The target is a STAS domain-containing protein from Streptomycetaceae, possibly a single domain of it: MAMVYADGVLRVERVGPPSVVRLAGEVDADNCVHVRSALDAQRTGYAGDVCVDAAFLEFIDVAGVRTLVETAGRMPSGLSVVVRSASVELCDLVSLAGWDGAPGLVLEKAVQR

The starting binder is a nanobody (VHH), numbered sequentially along its chain: DVQLVESGGGLVQAGGSLRLSCAASGFTISNDLMYWGRQAPGKGREWVSGINPDSDIIAYASSVKGRFTISRDNAKNTLYLQMNNLKPEDTALYYCARYSDDPDDPLNYWGQGTQVTVSS

The two are predicted to dock like this:
């Protein structure tokens, strides 16, 4: 795995193969640019879906969700941003913002234990 | 200048109630998604509740569902959080925020917050 970005609140890692962007900690308007950069690098650097692992994502605001939606909108026809282990809170923010049908965005909900 | 000013916090006994207000100035909230977050000392931020412009989509964190009620009054340009059956674990700094889809208007518009302290 490779660390793409880290500060005191957010870590962005590339893990694989196949390459997956792992988000850990907190995403907000102040740091979502680093999520966008990592997803864009995956989108332009690899064939196929852009996969995001959100299992360790502890907080995300609407700016963070918008970053996922905007990247999904830039995906080639037939390909998606796939968010694995999406929290209930992330899914609720997508619904609150009216982005349930966003082109190219796939949310796979976290398995409750 | 865009400002969000939270008020209504305080010290309350467990089981009690508080109503928080978030007064917006420099913009009108009528077209914005609004939400409440909180942060307890030494902990990460927690999303609490959000409400869309038309008030027909409302969401709550599972830890507060059934106890907290978010509402908005667009005529007063104010967001509210009614907090009932408060518990010590609700102790936190509560802040409101807005989502703007203007890329030049980031979501770091949250006020200084209002402190809620729930004693057992």
């Amino acid at each position: 795995m490779a660390m793409v970005y880290a500060d005191g609140v957010l870590r962005v890692e590339r893990v694989g193969p196949p390459s997956v962007v792992r988000l850990a900690g907190e995403v907000d308007a102040d740091n979502c640019v680093h999520v966008r950069s990592a997803l864009d690098a995956q989108r332009t650097g690899y064939a196929g879906d852009v996969c995001v692992d959100a299992a360790f994502l502890e907080f995300i605001d609407v700016a963070g969700v918008r970053t996922l939606v905007e990247t999904a909108g830039r995906m080639p026809s037939g390909l998606s941003v796939v968010v694995r282990s999406a929290s209930v809170e992330l899914c609720d923010l997508v619904s609150l913002a009216g982005w349930d049908g966003a082109p190219g965005l796939v949310l796979e909900k976290a398995v409750q234990r | 200048d865009v400002q969000l000013v939270e008020s209504g916090g305080g010290l309350v006994q467990a089981g009690g109630s508080l109503r928080l207000s978030c007064a917006a100035s420099g913009f009108t909230i009528s077209n914005d998604l609004m939400y409440w977050g909180r942060q307890a000392p030494g902990k990460g931020r927690e999303w609490v509740s959000g409400i869309n412009p038309d008030s027909d989509i409302i969401a709550y964190a599972s830890s507060v569902k059934g106890r907290f009620t978010i509402s908005r009054d667009n005529a007063k340009n104010t967001l509210y959080l009614q907090m009932n059956n408060l518990k010590p674990e609700d102790t936190a700094l509560y802040y409101c925020a807005r989502y703007s889809d203007d890329p030049d208007d980031p979501l770091n518009y949250w006020g200084q917050g209002t402190q809620v302290t729930v004693s057992s």

All structures and binding outcomes described here are predicted, and none has been measured.

The first mutant, Y35->V/S100->Q, is predicted to be tolerated. In CDR1, Y35 rests against target V62, a contact the shorter valine does not keep. In CDR3, glutamine only grazes target R66, as serine does. The aromatic ring at position 35 therefore seems dispensable, and the starting design remains the parent.

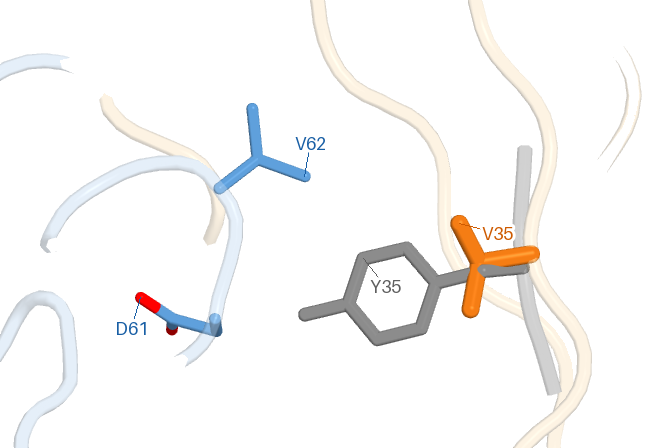
Y35->V is shown with the old side chain in gray, the new one in orange, and target D61 and V62 in blue. Each close-up shows one of several predicted models, with close polar atoms joined by dashes; the discussion ignores those that don't recur across predictions.

P103->G, in CDR3, is also predicted to be tolerated. The proline has no lasting contact with the target, and the glycine just brushes target R66. Further along the loop, binder N108 gains packing and a hydrogen bond with target D61. A more flexible backbone may allow this adjustment, but it brings no net benefit and the parent stands.

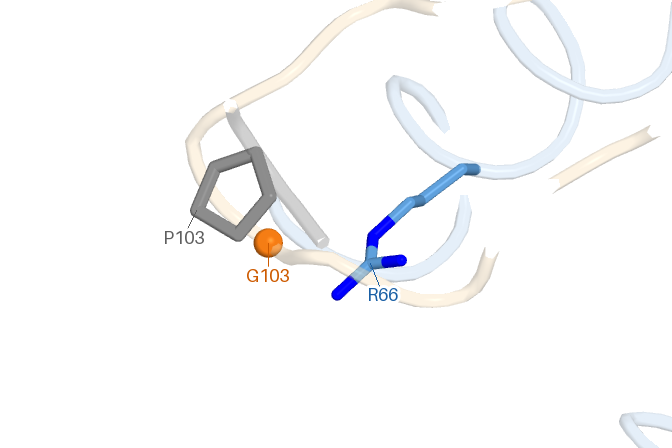
P103->G is shown with target R66.

The pair L33->F/I57->L is predicted to be severely damaging. In the parent, L33 of CDR1 lies against target L96 and A97, and I57 of CDR2 also meets L96. The mutant cannot be placed reliably on the target and is dropped. A larger ring or a differently branched chain may fit this nonpolar helical patch poorly, although the effects of the changes cannot be separated.

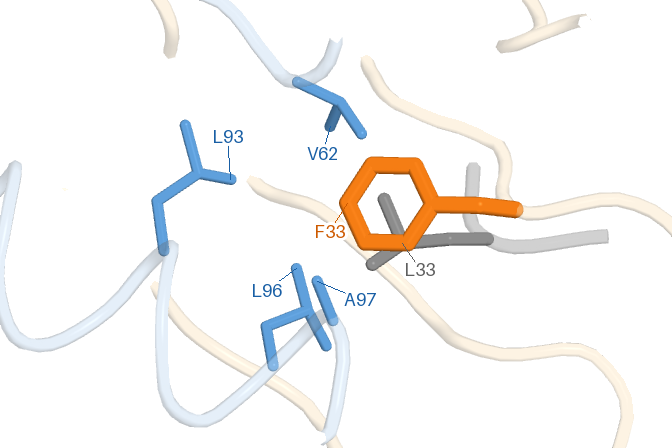
L33->F is shown with target V62, L93, L96 and A97.

I57->K/P103->G is predicted to be advantageous and becomes the parent. Position 57 exchanges its packing against target L96 for a hydrogen bond to the backbone of target S95, while G103 makes no stable contact. Binder N108 gains a hydrogen bond to target D61, and binder Y99 loses one to target R66. Since P103->G alone is neutral, the lysine appears to make the difference in this background, perhaps because its long chain carries a donor to the target backbone.

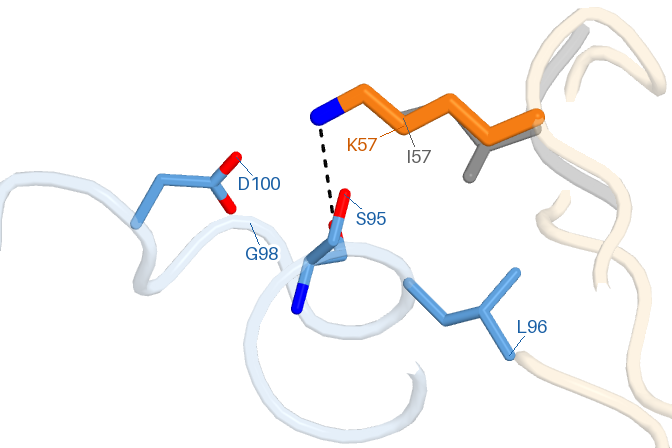
I57->K is shown with target S95, L96, G98 and D100.

For K57->I/N108->Q, the prediction is that the changes are tolerated. The restored isoleucine gives up the bond to target S95 and returns to L96. Q108 keeps the hydrogen bond to target D61 and adds packing there, and binder Y99 again bonds to target R66. These gains may offset the loss of the lysine. The parent keeps K57 and N108.

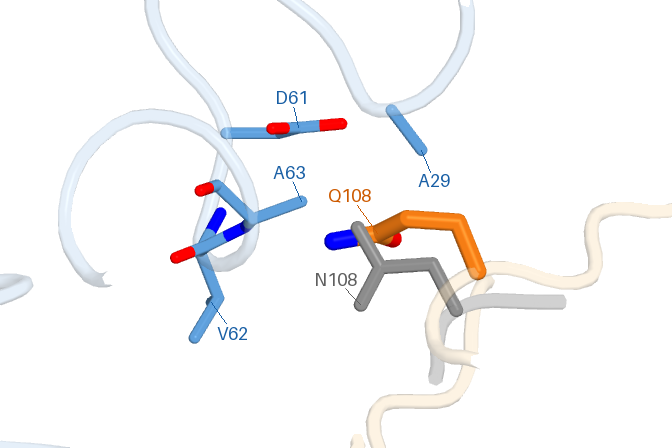
N108->Q is shown with target A29, D61, V62 and A63.

The single change Y35->N is predicted to be advantageous and is carried forward. Where tyrosine packs against target V62, asparagine only skims V62 and L93, and binder Y99 recovers its hydrogen bond to target R66. A small polar residue may let its neighbors settle better. Size alone is a doubtful explanation, since valine gives no gain in the first mutant, and the direct contacts leave the cause open.

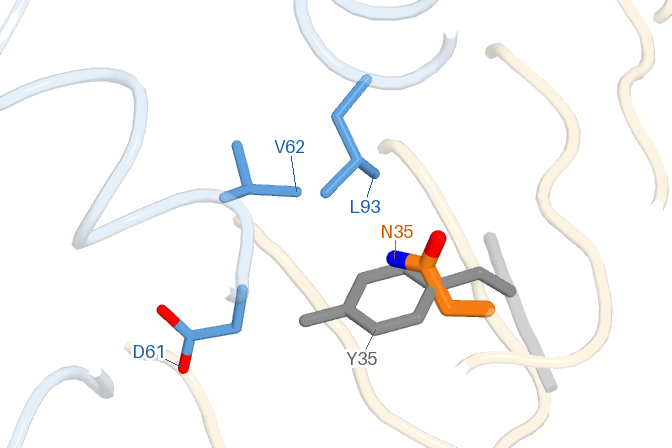
Y35->N is shown with target D61, V62 and L93.

On this parent, N108->D is predicted to be tolerated. The asparagine touches target A29 and hydrogen-bonds to D61. The aspartate instead accepts hydrogen bonds from the backbone of target V62 and A63, while lying against the similarly charged D61. The new bonds and the repulsion plausibly cancel, and the change is not adopted.

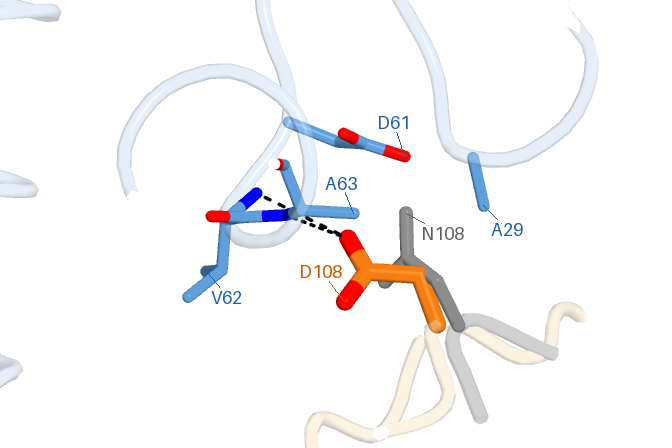
N108->D is shown with target A29, D61, V62 and A63.

Y99->V/G103->R is predicted to be highly damaging. Y99, in CDR3, packs against target V62, R66 and W99 and hydrogen-bonds to R66, whereas valine reaches only V62. At position 103, a backbone hydrogen bond to target R66 gives way to a positive charge near target R74. Binder D101 also loses its salt bridge with R66. Lost packing and charge repulsion could both contribute, and neither change is kept.

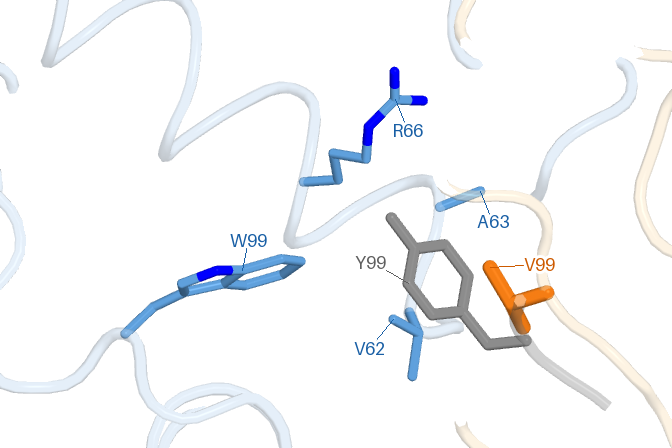
Y99->V is shown with target V62, A63, R66 and W99.

Together, the CDR3 changes D105->T/N108->D are predicted to be tolerated. Neither residue at position 105 holds a steady contact, so its charge seems to matter little in this parent. D108 again replaces the hydrogen bond to target D61 with bonds to the backbone of V62 and A63, and remains close to the charge of D61. The result resembles N108->D alone and leaves the parent in place.

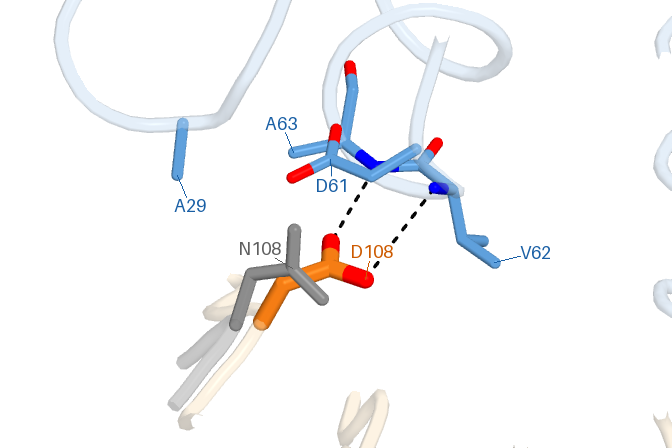
The N108->D change of this pair is shown with target A29, D61, V62 and A63.

P106->D/N108->Y is likewise predicted to be tolerated. In CDR3, D106 retains the proline's packing against target R66 and adds a salt bridge. Y108 lies against target D61 and V62 but lacks the asparagine's hydrogen bond, and binder Y99 no longer packs with R66. Gains and losses appear to balance, and the parent is unchanged.

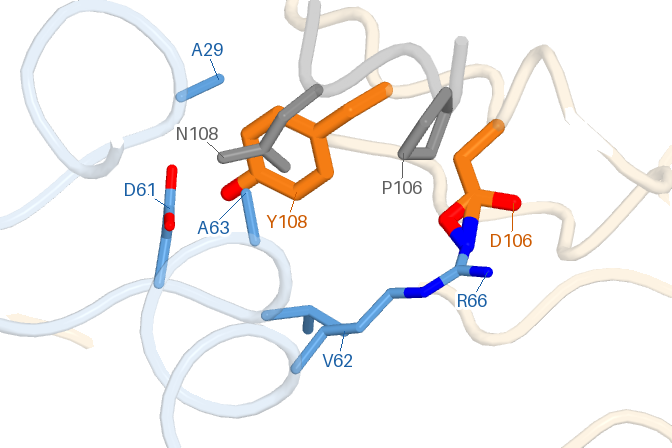
P106->D/N108->Y is shown with target A29, D61, V62, A63 and R66.

The combination P106->D/N108->D is predicted to be advantageous and replaces the parent. Position 106 leaves target R66 and has no steady partner. D108 stays against target A29 but trades the hydrogen bond to D61 for a salt bridge with R66. Binder Y99 shifts its hydrogen bond from R66 to D61 and packs there, and the backbone of binder S100 bonds to R66. Contacts of binder L33 with target V62 and binder A59 with target D92 are lost. Because N108->D alone is neutral, as is P106->D beside Y108, the aspartates probably act together, rearranging the loop so that D108 meets an opposite charge.

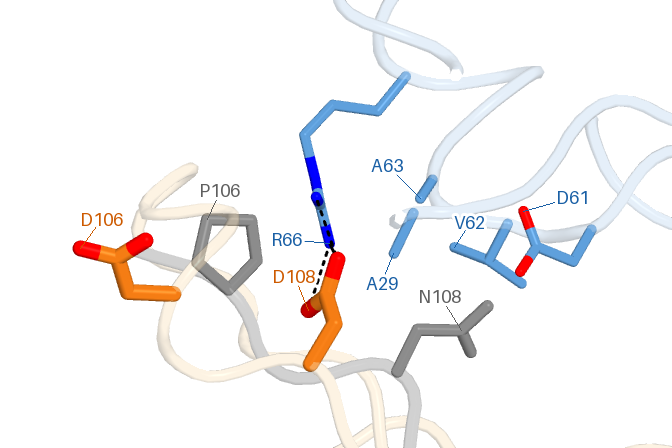
P106->D/N108->D is shown with target A29, D61, V62, A63 and R66.

L33->I/Y99->Q is predicted to be strongly damaging and is set aside. I33 keeps the leucine's contacts with target L96 and A97 and adds V62. Q99 still touches target D61 and V62, but loses the tyrosine's hydrogen bond to D61 and its packing with A63. In the binder framework, W47 loses contact with target D92, and W110 with target D28 and A29. The contacts point toward position 99, although this mutant does not isolate it.

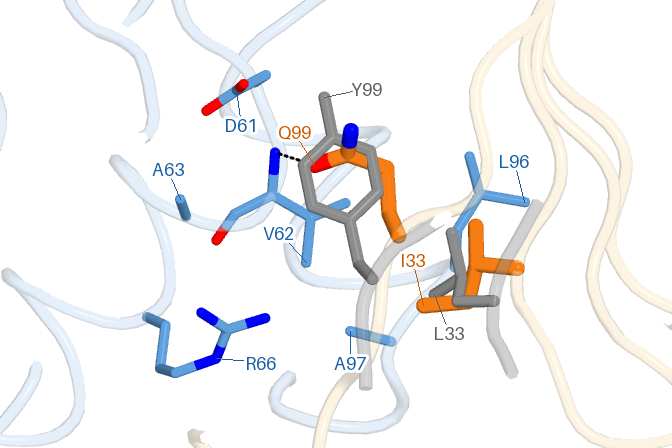
L33->I/Y99->Q is shown with target D61, V62, A63, R66, L96 and A97.

With K57->W/Y99->Q, the predicted effect is again severely damaging. In this parent, K57 leans on target L96 and Y99 covers target D61, V62 and A63. No dependable complex emerges for the mutant, so contacts cannot show whether the bulky tryptophan adds to any cost of removing the tyrosine. The parent is retained.

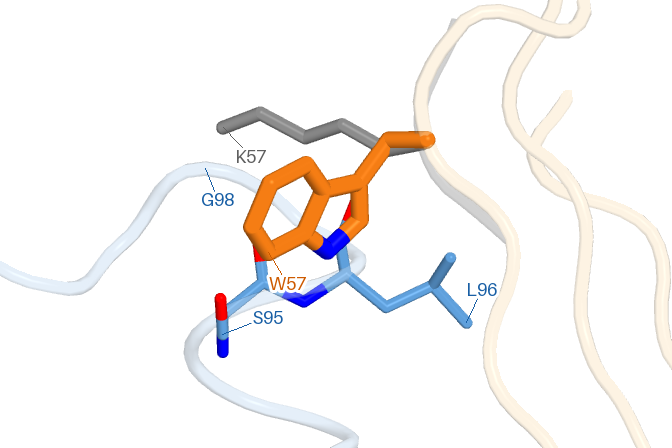
K57->W is laid onto the parent's pose, with target S95, L96 and G98.

G50->T/S100->T is predicted to be very damaging. G50, in CDR2, lies just within reach of target L96, and S100 bonds to target R66 through its backbone. The mutant's placement is uncertain, and it is discarded. Threonine branches close to the main chain and could crowd either site or alter its backbone shape.

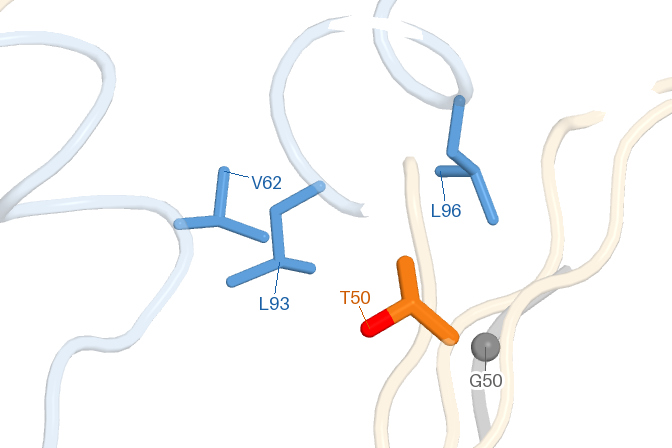
G50->T is shown with target V62, L93 and L96.

The mutant G50->I/D108->Y is also predicted to be strongly damaging and is not kept. I50 packs against target L93 and L96, but binder L33 loses its own contact with L96. Y108 touches target A29 and D61 and cannot replace the salt bridge with R66, while binder Y99 leaves D61 and bonds to R66. Displacement by the isoleucine, loss of the charge, or both may outweigh the added nonpolar contact.

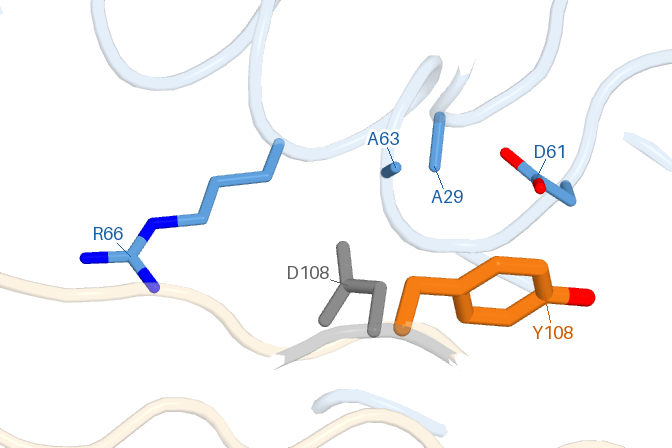
D108->Y is shown with target A29, D61, A63 and R66.

On its own, G50->Y is predicted to be severely damaging. In place of the glycine's glancing contact with target L96, there is no well-defined binding arrangement at all. Along with the threonine and isoleucine mutants, this suggests that the target helix around L93 and L96 leaves little room for a bulky side chain. The parent keeps G50.

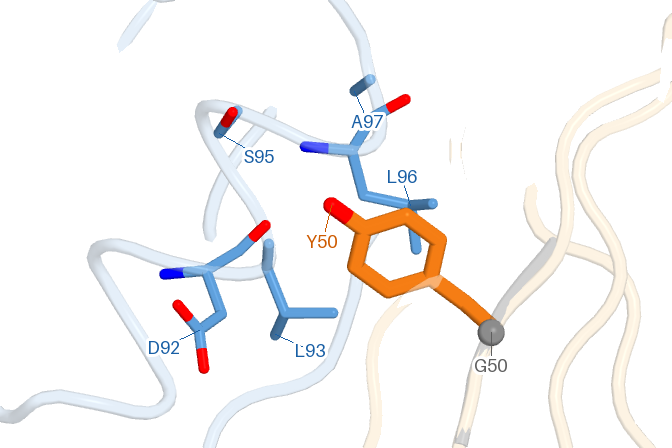
G50->Y is laid onto the parent's pose, with target D92, L93, S95, L96 and A97.

Y99->M is predicted to be highly damaging. Methionine preserves packing with target D61 and V62, but loses the hydrogen bond to D61 and the contact with A63. Binder D105 also loses a salt bridge with target R66, and binder W47 and W110 part from target D92 and D28, respectively. A flexible nonpolar chain apparently cannot stand in for the rigid ring and its hydroxyl, in keeping with the valine and glutamine mutants. Y99 stays.

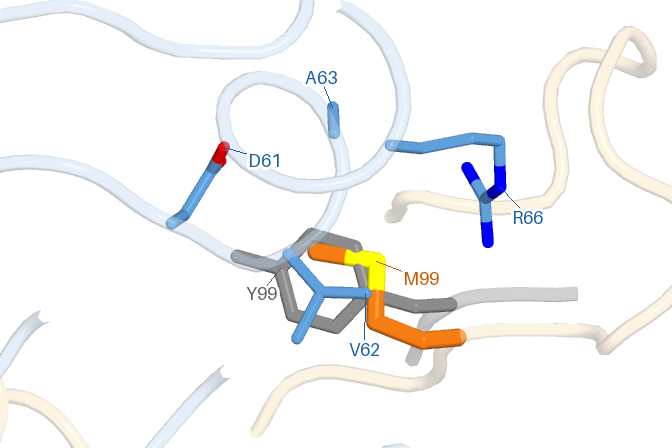
Y99->M is shown with target D61, V62, A63 and R66.

The best design overall carries Y35->N/I57->K/P103->G/P106->D/N108->D. It is predicted to be a far better binder than the starting nanobody, and its interface is modelled with confidence.

Its sequence is: DVQLVESGGGLVQAGGSLRLSCAASGFTISNDLMNWGRQAPGKGREWVSGINPDSDKIAYASSVKGRFTISRDNAKNTLYLQMNNLKPEDTALYYCARYSDDGDDDLDYWGQGTQVTVSS

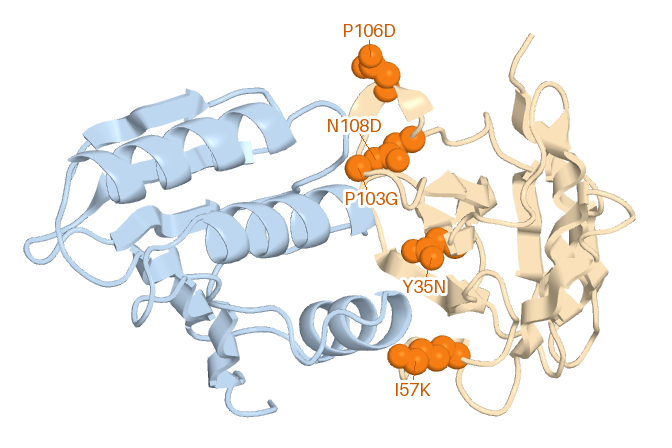
The final complex is shown with the target in pale blue, the binder in pale orange, and the side chains that differ from the start as orange spheres.

Against this target, the predictions favor a CDR3 that combines an aromatic anchor with acidic side chains. Binder position 99 calls for tyrosine, which covers target D61, V62 and A63 and hydrogen-bonds to D61. Aspartates at 106 and 108 are favored as a pair, with D108 and the S100 backbone engaging target R66. Binder D105 forms salt bridges with target R36 and R66 in the final complex, though its value in that setting is untested.

At the target's nonpolar helical patch, the favored binder places L33 against L96 and A97, lysine at 57 beside L96, glycine at 50 and a small polar asparagine at 35. The framework completes the modelled interface through residues that are never varied: R45 forms salt bridges with target E26 and D28 and rests on F59, W47 lies along target E89, D92 and L93, and W110 covers target D28 to D30.

The predictions argue most clearly against adding bulk at binder position 50 or replacing Y99. Large aromatic residues at 33 or 57 and arginine at 103 are also suspect, but each appears only alongside another change. Extra contacts alone are a poor guide, and the predictions favor those that leave the central tyrosine in place and give target R66 an acidic partner.